Student: The target is thioredoxin, a small redox protein, from an Omnitrophica bacterium. The site is mostly loops, bordered by helices and a strand.

Target sequence: MEKKLTGENFETEVIDSQTPVLVDFWAPWCGPCKMISPYIEELAKEYEGRLKVCKLSVDDAPEIATKYTIMSIPALMIFKEGKVMEKRAGAIGKSELEKFIRPYVA

Starting nanobody sequence: QVQLVESGGGLVQPGGSLRLSCAASGSTSGLTVMGWYRQAPGEQRESVASMSSGGGTEYADSVKGRFTISRDNAKNTVALQMNSLKPEDTAVYYCHARVETVVGVYFYWGQGTQVTVSS

Predicted complex (target, then binder):
């Protein structure tokens, strides 16, 4: 199950996380974001315990989207030990999403 | 790529009016939303007003009834009529646009135009 991020919990849920974190930057009005949501949910179940999956609406926490220079959505970022390890913009298929994740998950 | 150019900022007394304009150029196919954000010194950038290509508008509560957004889709321009200006409206105003594609929604920003409301 994806964890909802806010400006108030981002530090605790992402930066302080003991496991790698995938952050999905999205918005309710973003059609392409909704297209990949099922794939993200499937992978969240598959990698439960090995990957924390979070989502952040750019409408709810614009300051965080600005901090990480999010210029388009959907955007995916992988955090490990509080650092950005990888980022990718644009809607992608499940196979490509898994390839994006695998290098950072034990 | 989309470029946005703002104009119309300046110095005005409280209660006065200004009209901001923004022109979009470049790859404007898929330009779904145009609008305005502002950022005062020491504050975060905030949404002021936006208009979809279909004419739907949204306004920040702090500007409702005082500001009016308008859009010319043929010219890819958006304007913000600002009436009854207050010192609290002092900020750099940024034109903003969203371009929707099949793979994503892209955000574009202008360079900003200063609005100063001071007695």
């Amino acid at each position: 199950m994806e964890k909802k991020l806010t400006g108030e919990n981002f530090e605790t849920e992402v930066i302080d996380s003991q496991t790698p974190v995938l952050v999905d930057f999205w918005a309710p009005w973003c059609g392409p974001c909704k297209m990949i949501s099922p794939y993200i949910e499937e992978l969240a179940k598959e990698y439960e315990g090995r990957l924390k999956v979070c989502k952040l609406s750019v409408d709810d926490a614009p300051e965080i989207a600005t901090k990480y220079t999010i210029m388009s959505i959907p955007a995916l970022m992988i955090f490990k030990e509080g650092k950005v390890m990888e980022k990718r913009a644009g809607a992608i298929g499940k196979s490509e999403l898994e390839k994006f994740i695998r290098p950072y998950v034990a | 790529q989309v470029q946005l150019v703002e104009s119309g900022g300046g110095l005005v007394q409280p209660g006065g009016s200004l009209r901001l304009s923004c022109a979009a150029s470049g790859s404007t196919s898929g330009l779904t939303v145009m609008g305005w954000y502002r950022q005062a010194p020491g504050e975060q950038r905030e949404s002021v007003a936006s208009m979809s290509s279909g004419g739907g508008t949204e306004y920040a509560d702090s500007v409702k009834g005082r500001f009016t957004i308008s859009r010319d889709n043929a010219k890819n321009t958006v304007a913000l009529q600002m009436n009854s200006l207050k010192p609290e409206d002092t900020a750099v105003y940024y034109c903003h646009a969203r371009v929707e594609t099949v793979v994503g929604v892209y955000f574009y920003w202008g360079q900003g135009t200063q609005v100063t409301v001071s007695s």

How do they meet?

Tutor: Every structure and binding outcome here is a computed prediction, not a measurement. Numbering runs sequentially along each chain, not by an antibody scheme. In the binder's CDR3 loop, Val103, Val105 and Phe107 make backbone hydrogen bonds with target Ala91, Ile73 and Met71, respectively. Binder Arg98, Val105 and Phe107 gather around target Trp29.

Student: Binder Tyr106 rests against target Ser72. Is the Y106F design a stronger binder than the start, our first incumbent?

Tutor: No, it is predicted to be equivalent, so the incumbent stays. Phe106 still meets Ser72, suggesting the hydroxyl adds little.

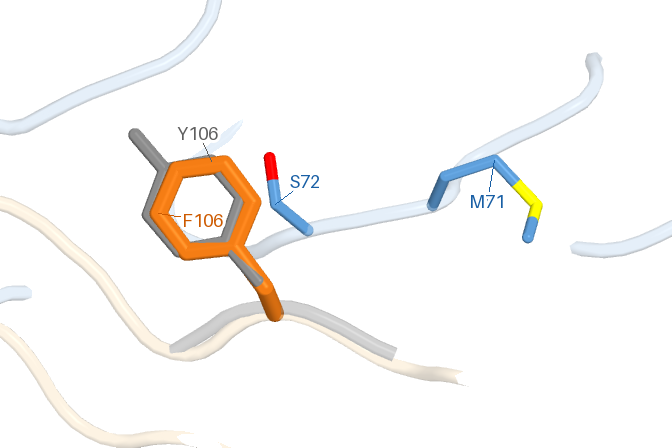
Y106F beside target Met71 and Ser72, with the old side chain gray, the new one orange and target residues blue. These views use one predicted model apiece and draw its polar contacts as dashes; only those that persist from model to model count as bonds in the text.

Student: R98K/Y106V changes the binder's contacts with target Trp29 and Ser72. Would it be preferred over the incumbent?

Tutor: No, neither is predicted to bind better, and the incumbent stays. Lys98 and Val106 keep the same partners, so another long cation and a smaller hydrophobe seem adequate.

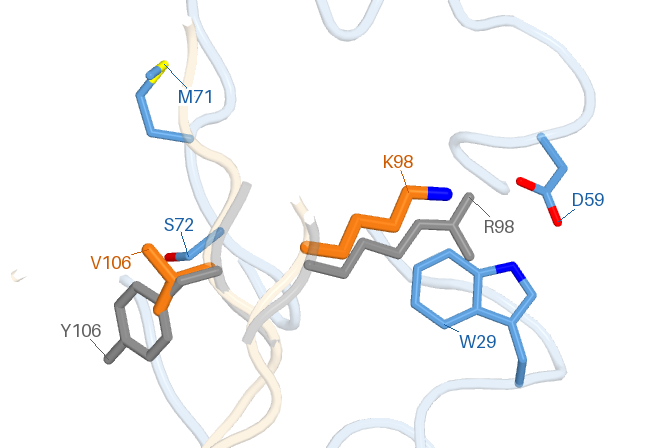
R98K/Y106V with target Trp29, Asp59, Met71 and Ser72.

Student: Binder Glu100 only grazes target Gly31 and Pro32. Does E100Y retain less affinity?

Tutor: No, it is predicted to hold more, and becomes the incumbent. Tyr100 hydrogen-bonds to the backbone of target Trp29. In the binder's framework, Tyr37 gains packing and a hydrogen bond with target Asp59, and Arg45 meets target Pro62, while Gln44 leaves target Glu63. The new anchor may help settle the whole nanobody.

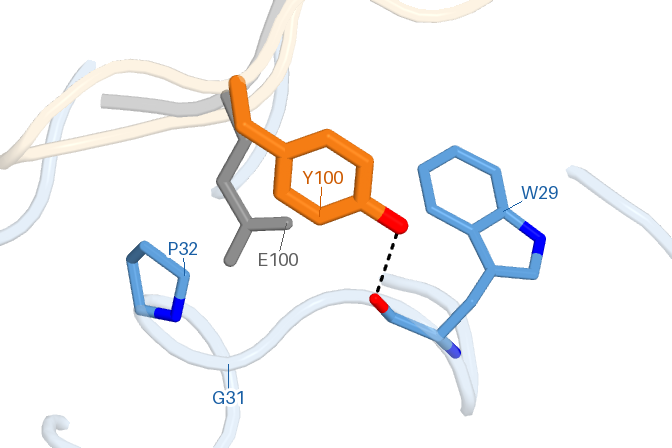
E100Y with target Trp29, Gly31 and Pro32.

Student: Binder Gly104 brushes target Pro32, Ile73 and Pro74, while Phe107 nestles among target Trp29, Val58 and Ile70 through Ile73. Would G104M/F107A make the binder better?

Tutor: Probably not; it looks far worse, with no reliable placement on the target. Losing the ring plausibly leaves a hydrophobic hollow empty, though Met104 could also contribute.

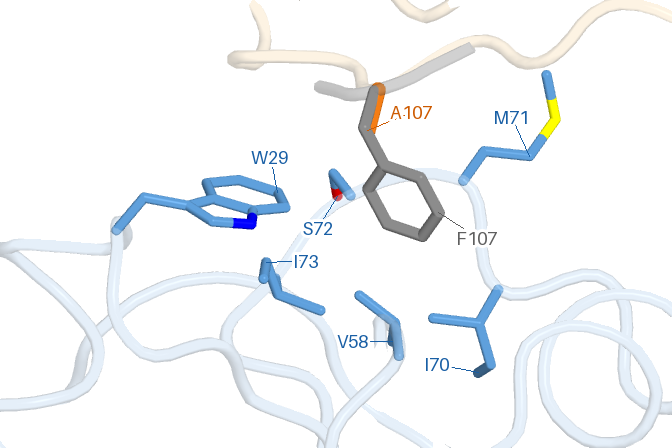
F107A laid onto the earlier design's pose, among target Trp29, Val58 and Ile70 through Ile73.

Student: G104I/Y106F replaces that same lightly touching glycine and the tyrosine against target Ser72. Is it favourable or unfavourable for binding?

Tutor: Favourable in the prediction, and both substitutions carry forward. Ile104 lies against target Ser72, Ala89 and Gly90, and Phe106 keeps Ser72. Binder Val103 and Val105 add packing against target Ala91 and Pro32, respectively. Since Y106F alone looks neutral in the starting design, isoleucine probably supplies the gain by covering surface that glycine cannot reach.

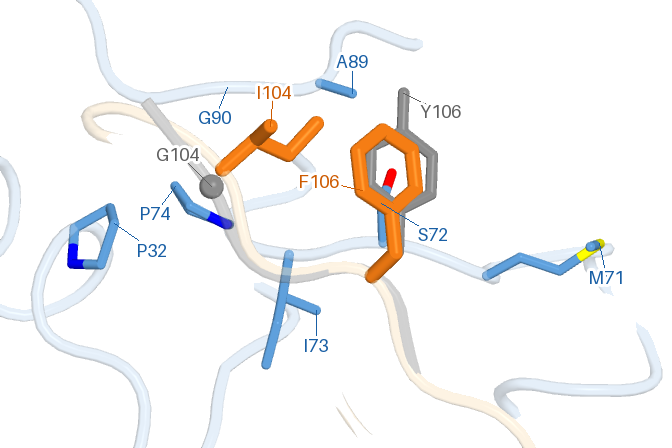
G104I/Y106F with target Pro32, Ser72, Ala89 and Gly90.

Student: Binder Tyr100 bonds to target Trp29, and Phe107 fills the hollow beside it. Would Y100F/F107Y be preferred?

Tutor: No, the incumbent is predicted to bind far better, and this design finds no convincing pose. Phe100 lacks the hydrogen-bonding hydroxyl, while Tyr107 brings one into greasy surroundings. Either could hurt.

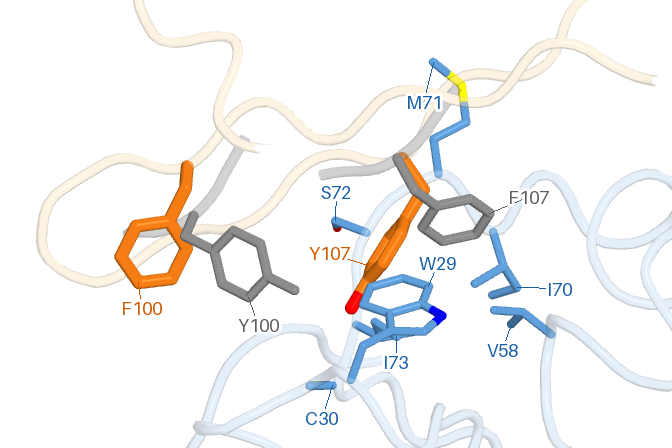
Y100F/F107Y laid onto the earlier design's pose, near target Trp29, Cys30, Val58 and Ile73.

Student: Binder Arg98 and Tyr100 both contact target Trp29. Does R98F/Y100F retain less affinity?

Tutor: Yes, far less is predicted, and its position is uncertain. Y100F again accompanies a collapse, hinting that the hydroxyl matters, but a rigid ring replacing flexible Arg98 may also fit poorly.

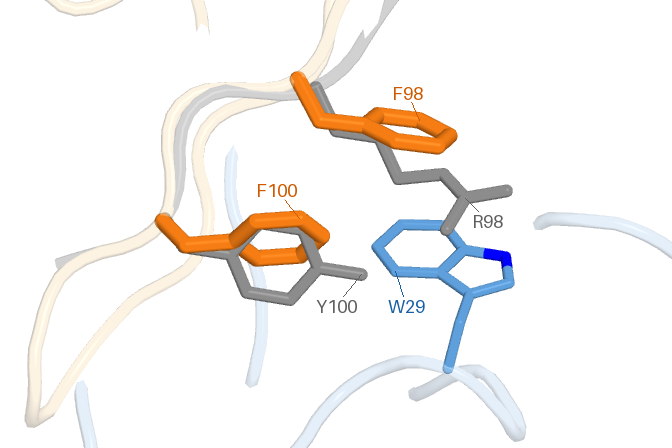
R98F/Y100F beside target Trp29.

Student: Binder Val105 touches target Trp29, Cys30 and Pro32, next to the hollow holding Phe107. Would V105T/F107M improve the binder?

Tutor: Probably not; it looks much worse, with no dependable pose. Adding polarity while removing an aromatic ring may undermine the nonpolar cluster around Trp29.

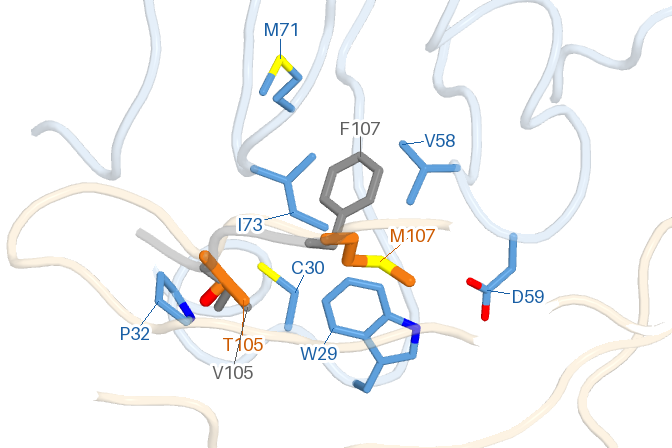
V105T/F107M laid onto the earlier design's pose, near target Trp29, Cys30, Pro32 and Val58.

Student: R98Y/F107I replaces two binder side chains leaning on target Trp29. Is that favourable or unfavourable?

Tutor: Strongly unfavourable, as modelled, and no trustworthy contacts emerge. Branched isoleucine may not fit where a flat ring does, but its effect cannot be separated from that of Tyr98.

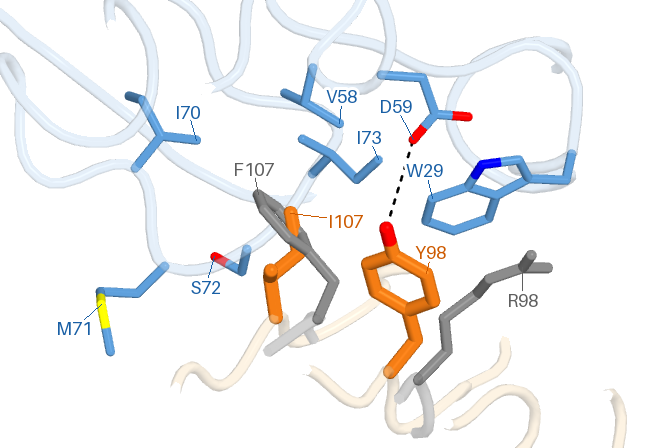
R98Y/F107I with target Trp29, Val58, Asp59 and Ile70 through Ile73.

Student: Binder Val102 skims target Pro32 and Met35, whereas Phe107 is well enclosed. Is V102L/F107V a stronger binder?

Tutor: No, it is predicted to be far weaker, without a settled pose. Valine is probably too small for the hollow, although Leu102 may share the blame.

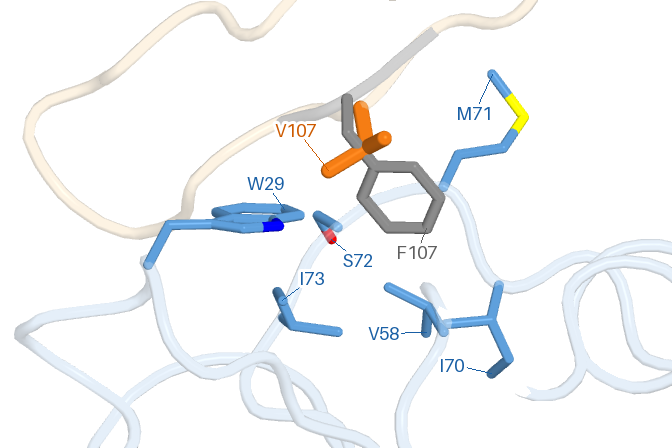
F107V laid onto the earlier design's pose, among target Trp29, Val58 and Ile70 through Ile73.

Student: Binder Phe106 sits against target Ser72. Would F106P be preferred?

Tutor: No, the incumbent is expected to bind far better, and the proline design cannot be placed reliably. Tyrosine, phenylalanine and valine all seem tolerated here, so the likely trouble is the backbone. Proline constrains it between binder Val105 and Phe107, both hydrogen-bonded to the target.

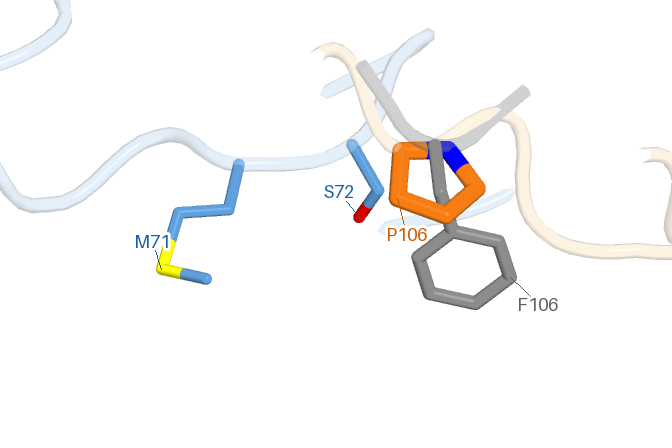
F106P laid onto the earlier design's pose, beside target Met71 and Ser72.

Student: V102Y/F107L changes the valine near target Pro32 and Met35, and the ring in the hollow. Does it retain less affinity?

Tutor: Yes, less is predicted. Tyr102 reaches Met35. Leu107 keeps target Trp29, Met71, Ile73 and the backbone bond, but loses Val58, Ile70 and Ser72, while binder Val105 loses target Cys30. Leucine seems to fill the hollow only partly, though neither substitution is isolated.

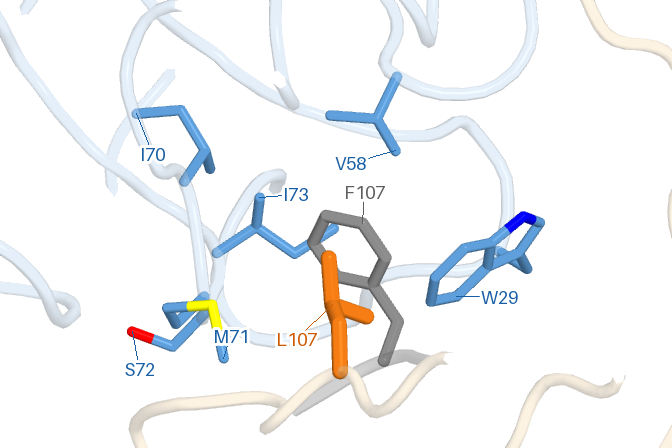
F107L among target Trp29, Val58 and Ile70 through Ile73.

Student: Would V105T alone, at the valine touching target Trp29, Cys30 and Pro32, make the binder better?

Tutor: Probably not; it looks worse. Thr105 keeps Trp29 and the backbone bond to target Ile73 but loses Cys30 and Pro32, and binder Val103 stops packing against target Ala91. Threonine has nearly valine's shape, so polarity is the likely cost. The steeper fall with V105T/F107M suggests that Met107 does additional harm.

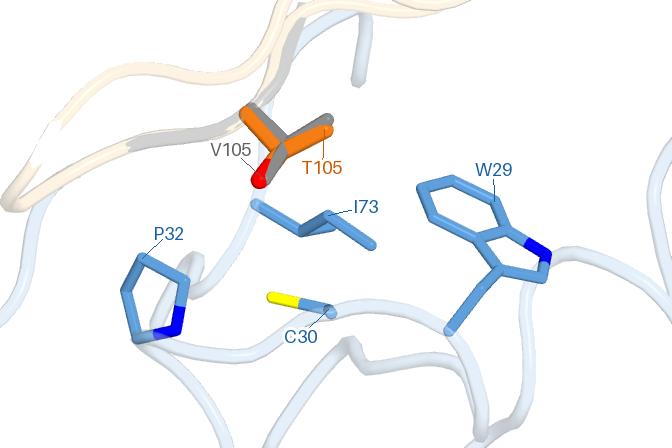
V105T with target Trp29, Cys30, Pro32 and Ile73.

Student: Binder Tyr100 bonds to target Trp29, and Ile104 covers target Ser72, Ala89 and Gly90. Is Y100D/I104Y favourable or unfavourable?

Tutor: Unfavourable, by prediction. Asp100 makes no lasting contact, and Tyr104 keeps only Gly90. Aspartate is probably too short to reach, and the ring may suit that patch less than isoleucine does.

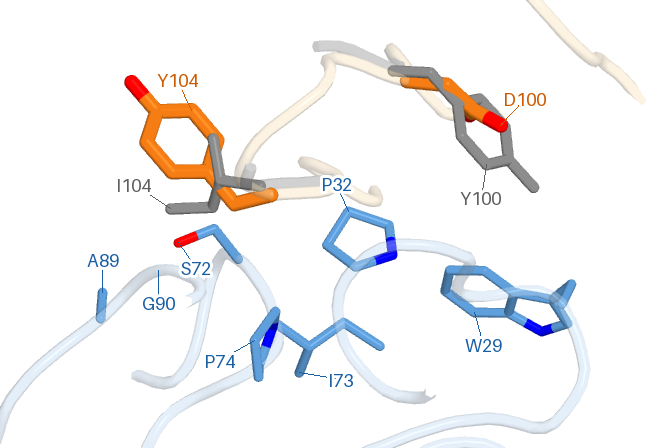
Y100D/I104Y with target Trp29, Ser72, Ala89 and Gly90.

Student: Binder Leu31, in CDR1, has no consistent target contact, and Val102 hardly reaches target Pro32 and Met35. Is L31I/V102P a stronger binder?

Tutor: Yes, it is predicted to be stronger, and becomes the incumbent. The contacts do not explain why: Ile31 and Pro102 touch no more than their predecessors, and binder Val103 loses its packing against target Ala91. Proline might steady the loop, but either substitution could be responsible.

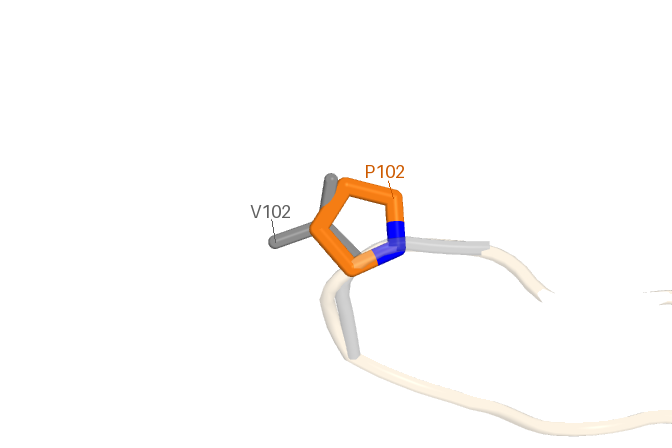
V102P, with no target residue close enough to be drawn.

Student: Binder Tyr100 now both bonds to and leans on target Trp29, and Phe106 meets target Ser72. Would Y100I/F106I be preferred?

Tutor: No, the incumbent is predicted to bind better. Ile106 keeps Ser72, but Ile100 has no stable contact, so losing the tyrosine anchor is the likelier cause.

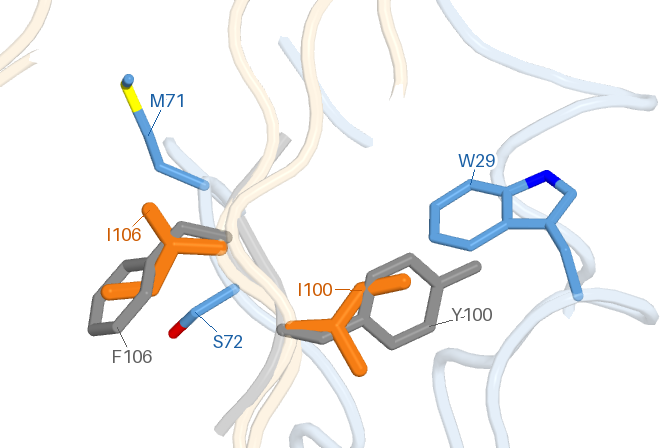
Y100I/F106I with target Trp29, Met71 and Ser72.

Student: Which design is best overall?

Tutor: The one carrying L31I/E100Y/V102P/G104I/Y106F. It is predicted to bind far better than the start, with a confidently modelled interface.

Final sequence: QVQLVESGGGLVQPGGSLRLSCAASGSTSGITVMGWYRQAPGEQRESVASMSSGGGTEYADSVKGRFTISRDNAKNTVALQMNSLKPEDTAVYYCHARVYTPVIVFFYWGQGTQVTVSS

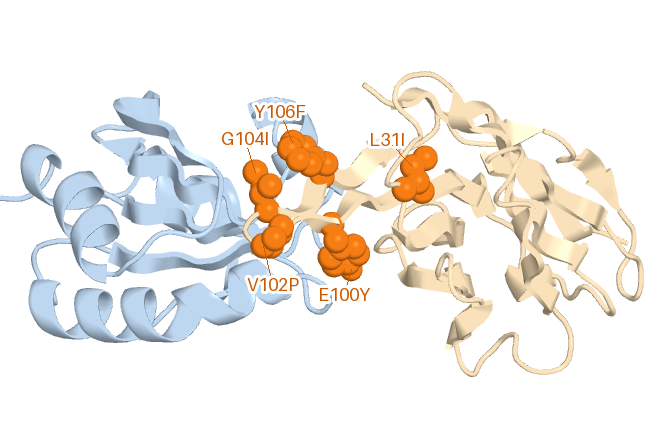
The final complex, with the target pale blue, the binder pale orange and side chains that differ from the start as orange spheres.

Student: What does this target want from a binder?

Tutor: The predictions favour a CDR3 whose backbone pairs with target Met71, Ile73 and Ala91 while its side chains surround target Trp29. On the binder, that means phenylalanine at 107 for the hollow, nonpolar valine at 105, tyrosine at 100 for its hydrogen bond, and isoleucine at 104 for the patch around target Gly90. Framework Tyr37 adds hydrogen bonds to target Trp29 and Asp59.

Binder position 106 accepts several side chains, and proline suits the best design at 102. The predictions argue against proline at 106 and polarity at 105. Every design that replaces Phe107 or Tyr100, or puts a ring at 98, also fares worse, though those substitutions always come paired with another.